# Editing an antibody Fv against a BrnT family toxin

An arginine near the C terminus of the target, a BrnT family toxin from Pseudomonadota, dominated the site studied here. All structures and binding effects described below were inferred by computation, not observed.

Target sequence: MTFDEAITVFYDDHAILIADPDHSFYEERFLLLGRSERSNILVVVHCERDNNLRIISARKATKQETIQYGRQQ

Starting Fv, heavy chain (HC) and light chain (LC): VH: QVQLQQSGAELMNPGASVKISCKSTGYSITSGAMEWVKQRPGHGLEWMGEIFAGYDLTNHNEKFKGKAIFTADASSNTAYMELSSLTSEDSAVYYCARPKRGLGAALGYWGQGTLVTVSA VL: DVLMTQTPLSLPVSLGDQASISCRSSQTNTNIFFPFSLEWYLQKPGQSPKLLIYKISNRASGVPDRVSGSGSGTDFTLKISRVEAEDLGVYYCFQFNNDPGTFGGGTKLEIK

Predicted complex (target, then binder):
């Protein structure tokens, strides 16, 4: 999984954003569940620093996360 | 103007298989989920499972694993459910349904139902 | 599986009465992406089920304001303030936050 693919999830108008419940004490982190340009469903963990987007990690969604995304579309 | 149109009633022999169609108009079957629901007389509604045609993914209620197979044909915008090894317990009305965007996962669209009758 | 227990199973009423239907879930929502969502459906004789209430208390389009939903935790209620003939049929609660999705057993609203 490359961060080049992960950033394309931010163009999914129907992606689901939630505050990361396990966020670090020093920064507010978010989870973005959405579809990439390659049609993968990804979870992109990110934060904003100095008005810039910073991707912390990206992974393919689990089966259950994909199901929850698809039911909301 | 979303509409789900199901195939007609089926009279089947025990042990046979049947394939029910659910044609969608006004909404792409590749955009989200299609759900399948069983209703036996006197037994209420049972969620059977779902297909996400755009993600090549199915999810079953465990009770119906091995009984039901969900497929879809994006070019005709049609979802299918195949029931195998039919018994009298499979005699029911079967609905396709799907979530309506903006309402969470709430099933805002329903097909008209397909009656399957399995003879004794 | 989440068990959805509806009471009563049959609710005979006179037109104009208030009706109240209870739905209790055996567990609460564990999904972090989606808040708990409890739905109510009405199936009139000879028809497909129709969505009435989503996300516990929101009326679907075309549902009159005499129909309301409420609840929290594991206890949910559907109320109809003045029953009309078009309200007759079987009401089902439904949860889809935990797999598998499960319906309550249904409550038949009928004229006594």
């Amino acid at each position: 999984m490359t961060f080049d693919e992960a950033i394309t999830v931010f163009y999914d108008d129907h992606a689901i954003l939630i505050a990361d419940p396990d966020h670090s004490f020093y920064e507010e982190r978010f989870l973005l569940l959405g579809r990439s340009e390659r049609s993968n469903i990804l979870v992109v963990v990110h934060c904003e620093r100095d008005n810039n987007l910073r991707i912390i990690s990206a992974r393919k969604a689990t089966k259950q996360e994909t199901i929850q995304y698809g039911r909301q579309q | 103007q979303v509409q789900l149109q199901q195939s007609g009633a089926e009279l089947m022999n025990p042990g046979a298989s049947v394939k029910i169609s659910c044609k969608s108009t006004g909404y792409s079957i590749t955009s989200g989920a299609m759900e399948w629901v069983k209703q036996r007389p006197g037994h209420g509604l049972e969620w059977m499972g779902e297909i996400f045609a755009g993600y090549d993914l199915t999810n079953h209620n465990e009770k119906f694993k091995g009984k039901a197979i969900f497929t879809a044909d994006a070019s005709s915008n049609t979802a299918y459910m195949e029931l195998s090894s039919l018994t009298s317990e499979d005699s029911a009305v079967y609905y396709c349904a799907r979530p309506k965007r903006g309402l969470g996962a709430a099933l805002g669209y329903w097909g008209q139902g397909t009656l399957v009758t399995v003879s004794a | 599986d989440v068990l959805m227990t509806q009471t009563p199973l049959s609710l005979p009423v006179s037109l104009g009465d208030q009706a109240s239907i209870s739905c209790r879930s055996s567990q609460t929502n564990t999904n972090i992406f989606f808040p708990f969502s409890l739905e109510w459906y009405l199936q009139k004789p000879g028809q497909s089920p129709k969505l009435l209430i989503y996300k516990i208390s929101n009326r679907a389009s075309g549902v009159p304001d005499r129909v309301s939903g409420s609840g929290s935790g594991t206890d949910f209620t559907l109320k109809i303030s003045r029953v009309e003939a078009e309200d007759l049929g079987v009401y089902y609660c439904f949860q889809f936050n935990n797999d598998p999705g499960t319906f309550g057993g249904g409550t038949k609203l009928e004229i006594k």

Numbering is sequential along each chain. Binder residues carry HC or LC, and all others belong to the target.

The arginine, Arg71, lay in a helix, salt-bridged to HC Glu50 and LC Asp99 and surrounded by HC Phe52, HC Pro99, HC Ala105 and LC Phe96. Nearby, HC Tyr55 reached Arg35 on a strand, and HC Arg101 hydrogen-bonded to His14 in a loop. Each mutant was built on the best design so far.

## HC Leu107 to Phe

Relative to the starting design, HC Leu107 to Phe was predicted to bind worse. Neither side chain at this CDR-H3 position held a target contact. LC Phe34 gained packing against Leu33, which did not explain the decline.

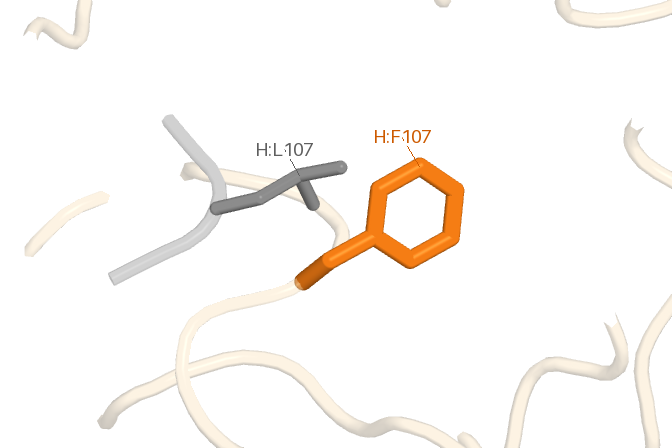
HC Leu107 to Phe, with no target residue close enough to draw; close-ups show old side chains gray, new ones orange and target residues blue. The close-ups each come from a single predicted structure, whose polar contacts are dashed; the text goes by what most predictions agree on, which may be fewer bonds.

## HC Thr58 to Ile

Predicted binding after HC Thr58 to Ile remained comparable. Both residues only grazed Lys63 from CDR-H2, so the added hydrophobicity presumably had little to act on. The edit was not kept.

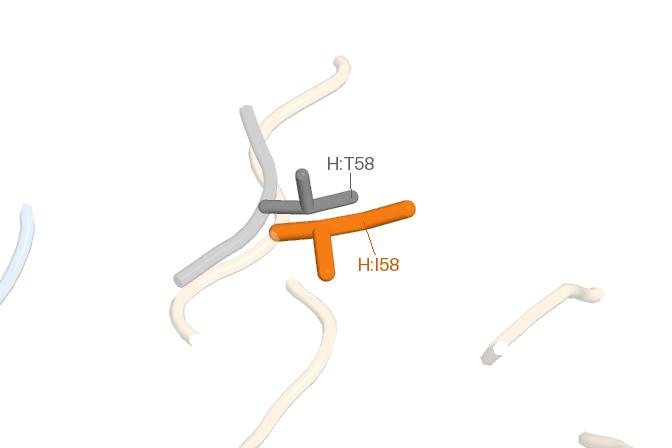
HC Thr58 to Ile, with no target residue within drawing range.

## HC Gly54 to Tyr

With HC Gly54 to Tyr, computed binding came out weaker. The CDR-H2 glycine had no stable contact, whereas the tyrosine packed against Arg35 and hydrogen-bonded to it. However, HC Tyr55 lost its packing on Arg35 and Gly70, suggesting that the new ring displaced a useful neighbour.

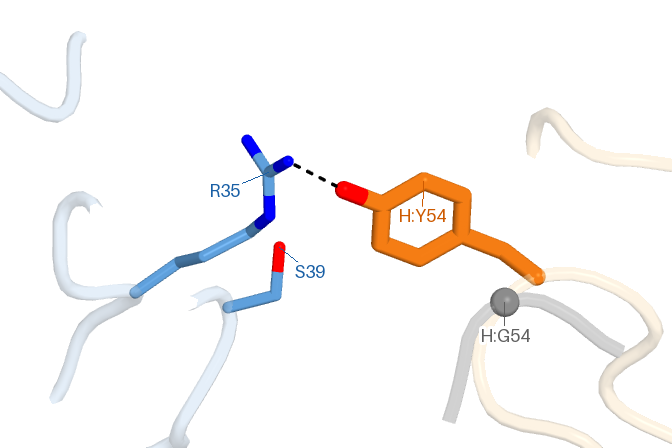
HC Gly54 to Tyr, shown with Arg35 and Ser39.

## HC Tyr27 to Ser, HC Gly54 to Tyr and HC Gly104 to Gln

The predicted verdict on HC Tyr27 to Ser, HC Gly54 to Tyr and HC Gly104 to Gln was that binding worsened. HC Tyr54 again engaged Arg35 while HC Tyr55 left Gly70. The short serine in CDR-H1 lost the tyrosine's hydrogen bond to the Gln73 backbone, and the glutamine in CDR-H3 lost the glycine's faint contact with Arg71 and Gln72.

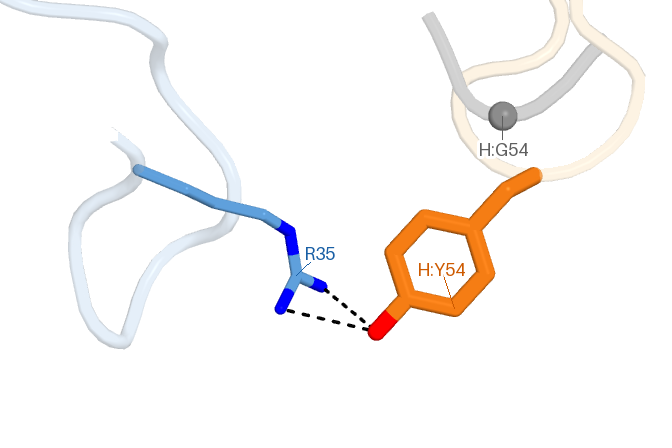
HC Gly54 to Tyr in the combined mutant, beside Arg35.

## HC Ala53 to Thr

HC Ala53 to Thr made no appreciable difference to predicted binding. Neither residue engaged the target from this CDR-H2 position, and the starting design was retained.

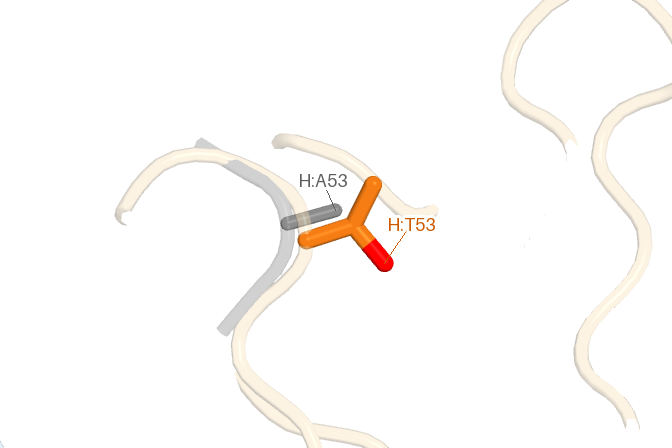
HC Ala53 to Thr, with no target residue near enough to show.

## LC Phe34 to Asn

When modelled, LC Phe34 to Asn appeared to enhance binding. The CDR-L1 phenylalanine had packed against Ile16, Gln68 and Gln72; the smaller, polar asparagine kept only Gln72. Meanwhile HC Ala33 and HC Glu50 gained packing on Arg71, and LC Ile32 reached Pro21. Removing the ring may have let the Fv settle more closely around the arginine. This mutant became the best design so far.

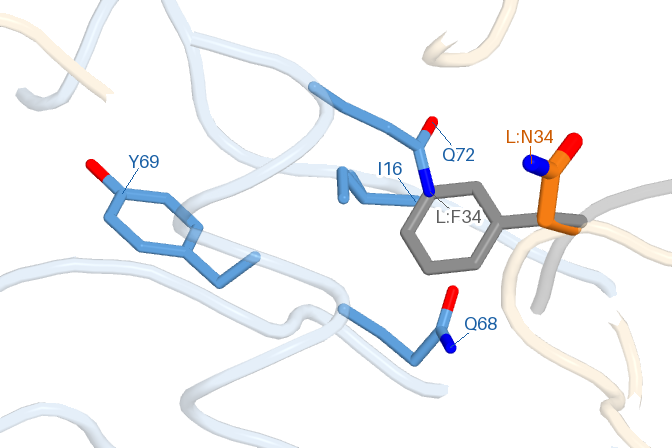
LC Phe34 to Asn, with Ile16, Gln68, Tyr69 and Gln72.

## HC Asn59 to Tyr

Compared with the best design so far, HC Asn59 to Tyr was predicted to bind worse. Both CDR-H2 residues packed on Ile67. HC Ala33 gained a backbone hydrogen bond to Gly70 but left Arg71, and HC Phe52 lost Ile67 and Arg71. The larger ring may have shifted the helix unfavourably, despite new packing by HC Glu35 and HC Glu50.

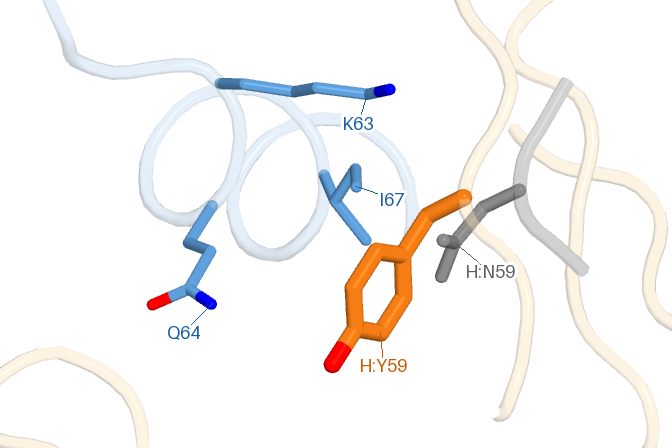
HC Asn59 to Tyr, with Lys63, Gln64 and Ile67.

## HC Ala33 to Met, HC Leu107 to Phe and LC Ala60 to Phe

Predicted binding improved after HC Ala33 to Met, HC Leu107 to Phe and LC Ala60 to Phe, and all were carried forward. In CDR-H1, the alanine had touched only Arg71. The long, flexible methionine spanned Ile67, Gly70 and Arg71, and its backbone hydrogen-bonded to that of Gly70. HC Phe52 moved from Ile67 and Arg71 to Thr66 and Tyr69, and HC Tyr55 gained a hydrogen bond to Arg35, although HC Glu35 lost a salt bridge with Arg71.

Neither new phenylalanine, in CDR-H3 or CDR-L2, held a target contact. The methionine was therefore a plausible contributor, but no mutant isolated it.

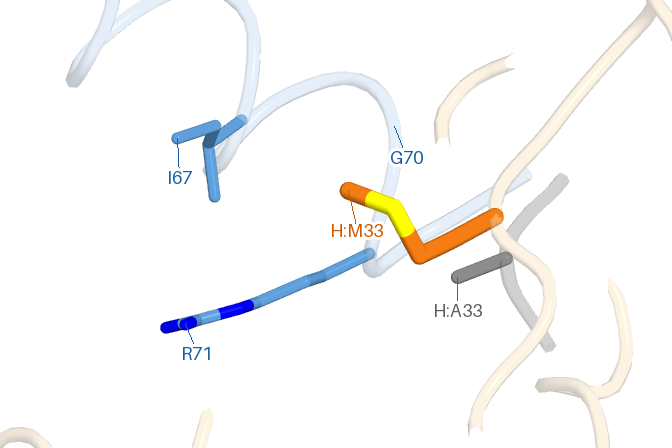
HC Ala33 to Met, with Ile67, Gly70 and Arg71.

## HC Glu35 to Ile, HC Tyr55 to Leu and HC Pro99 to Leu

With HC Glu35 to Ile, HC Tyr55 to Leu and HC Pro99 to Leu, computed binding came out far weaker. The tyrosine had hydrogen-bonded to Arg35 and the Ser39 backbone while packing on Ser39, Ile41 and Thr66. Its replacement, lacking a hydroxyl, kept only Ile41. HC Leu99 still met Arg71, but HC Ile35 removed a negative charge near it. HC Met33 also lost Ile67 and its Gly70 hydrogen bond. Lost polar interactions probably contributed, though the edits could not be separated.

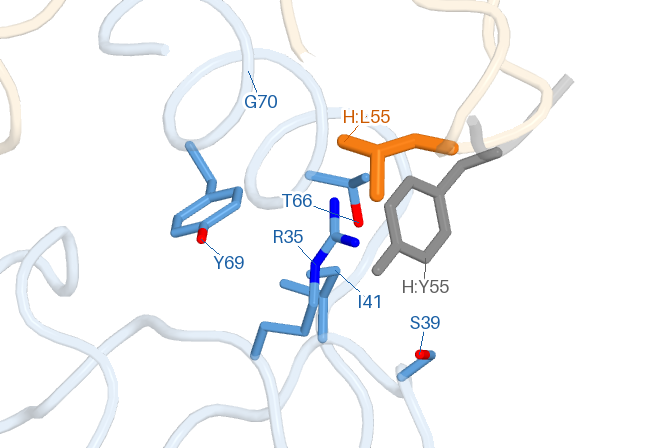
HC Tyr55 to Leu, with Arg35, Ser39, Ile41, Thr66, Tyr69 and Gly70.

## HC Ser31 to Met, HC Arg98 to Pro and LC Phe96 to Gly

For HC Ser31 to Met, HC Arg98 to Pro and LC Phe96 to Gly, the computed verdict was poorer binding. The serine and arginine had only brushed Gln73. The methionine gained packing and a backbone hydrogen bond with Arg35, while the proline had no stable contact. Glycine removed the CDR-L3 ring lying against Arg71, a possible cost, as was proline's constraint on CDR-H3.

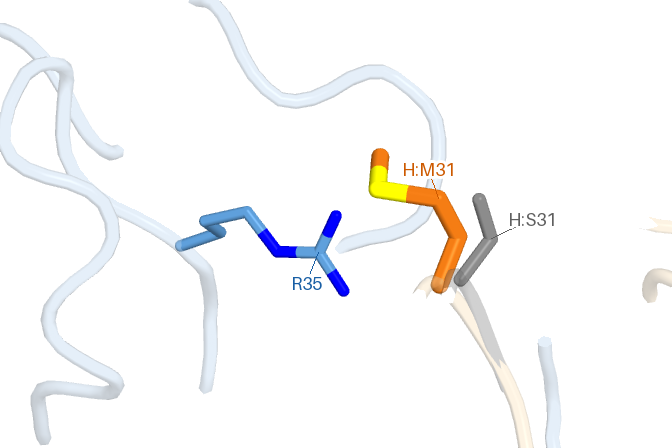
HC Ser31 to Met, beside Arg35.

## HC Lys100 to Gln, LC Phe36 to His and LC Phe60 to Leu

HC Lys100 to Gln, LC Phe36 to His and LC Phe60 to Leu left predicted binding about unchanged, and were not kept. HC position 100 and LC position 60 lacked stable contacts before and after. The histidine in CDR-L1 lost the phenylalanine's packing on Arg71, suggesting that this contact was dispensable.

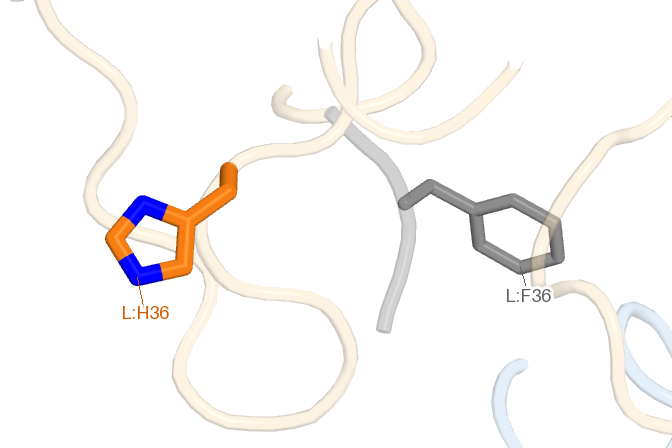
LC Phe36 to His, the old binder overlaid on the new pose, with no target residue close enough to draw.

## LC Pro35 to Ile

When modelled, LC Pro35 to Ile appeared to leave binding unaffected. The isoleucine kept the proline's contact with Gln72 and added Ile16 and Gln68. Wider packing from CDR-L1 brought no evident benefit, and the proline stayed.

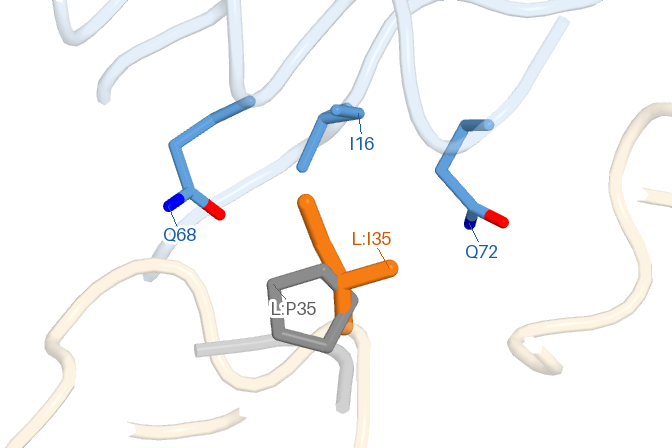
LC Pro35 to Ile, with Ile16, Gln68 and Gln72.

## HC Ala105 to Thr, LC Pro35 to Lys and LC Phe36 to Asn

Against the best design so far, the mutant with HC Ala105 to Thr, LC Pro35 to Lys and LC Phe36 to Asn was expected to bind about the same, and was set aside. The threonine, like the alanine, only skimmed Arg71. The polar CDR-L1 replacements gave up packing on Gln72 and Arg71, again implying that these positions contributed little.

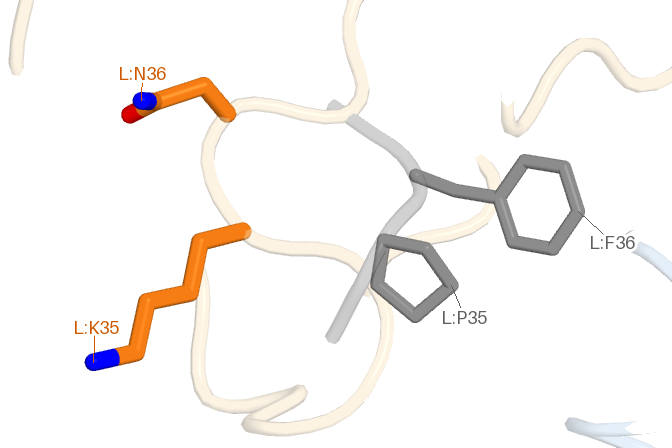
LC Phe36 to Asn and LC Pro35 to Lys, the old binder overlaid on the new pose, with no target residue within drawing range.

## HC Glu35 to Asp, HC Phe52 to Val and HC Gly104 to Arg

Predicted binding deteriorated sharply after HC Glu35 to Asp, HC Phe52 to Val and HC Gly104 to Arg. The complex could not be placed reliably, so its contacts were unknown. Valine may have been too small to cover Thr66, Tyr69 and Gly70 as the ring had. The other edits shortened an acid near Arg71 and put a bulky cation where glycine had grazed Gln72.

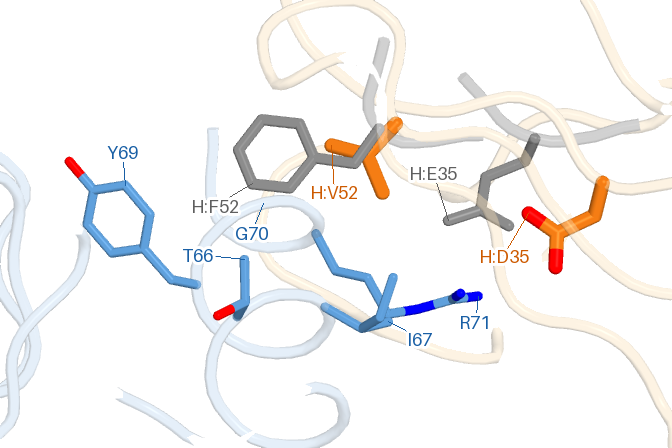
HC Phe52 to Val and HC Glu35 to Asp, with Thr66, Ile67, Tyr69, Gly70 and Arg71.

## HC Phe52 to Ile, HC Arg101 to Lys and LC Phe36 to Tyr

With HC Phe52 to Ile, HC Arg101 to Lys and LC Phe36 to Tyr, modelled binding came out much weaker. The isoleucine touched Ile67 instead of Thr66, Tyr69 and Gly70, and HC Met33 lost its Gly70 hydrogen bond. The lysine in CDR-H3 kept Gln73 but lost His14, suggesting that charge alone could not replace the guanidinium group. The tyrosine retained packing on Arg71 and hydrogen-bonded to its backbone, apparently without offsetting these losses.

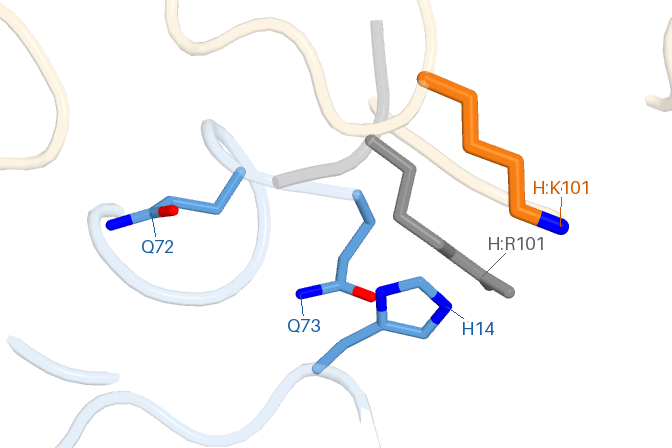
HC Arg101 to Lys, with His14, Gln72 and Gln73.

## The final design

The best design overall carried LC Phe34 to Asn, HC Ala33 to Met, HC Leu107 to Phe and LC Ala60 to Phe. It was predicted to bind far better than the start, with a confidently modelled interface.

Final sequences: VH: QVQLQQSGAELMNPGASVKISCKSTGYSITSGMMEWVKQRPGHGLEWMGEIFAGYDLTNHNEKFKGKAIFTADASSNTAYMELSSLTSEDSAVYYCARPKRGLGAAFGYWGQGTLVTVSA VL: DVLMTQTPLSLPVSLGDQASISCRSSQTNTNIFNPFSLEWYLQKPGQSPKLLIYKISNRFSGVPDRVSGSGSGTDFTLKISRVEAEDLGVYYCFQFNNDPGTFGGGTKLEIK

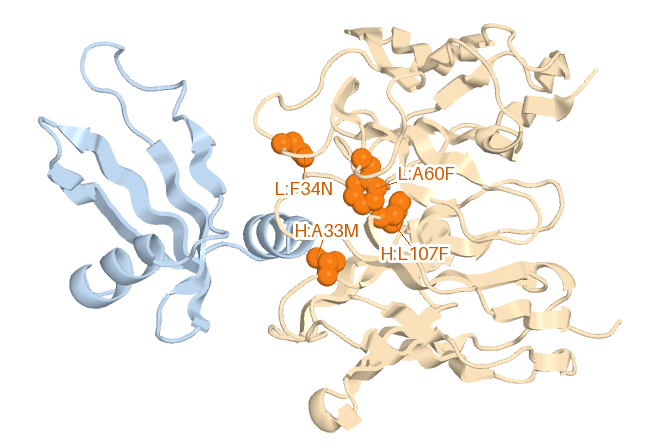
The final complex, with the target pale blue, the binder pale orange and side chains differing from the start as orange spheres.

## What the target wants from a binder

The predictions favoured enclosing Arg71 with the carboxylates of HC Glu50 and LC Asp99, supported by packing from HC Pro99 and LC Phe96. Along the helix, they favoured a flexible hydrophobic side chain at HC position 33 and an aromatic ring at HC position 52. HC Tyr55 supplied a ring and hydroxyl toward Arg35, Ser39 and Ile41, and HC Arg101 reached His14 and Gln73. Support for these preferences came from contacts and combined edits, not from isolated tests.

Single edits favoured asparagine over phenylalanine at LC position 34 and argued against tyrosine at HC positions 54 and 59. LC positions 35 and 36 tolerated varied chemistry. The changes most to be avoided were those found in the steepest predicted declines, among them aliphatic replacements of HC Phe52 or HC Tyr55 and substitutions of HC Glu35 or HC Arg101.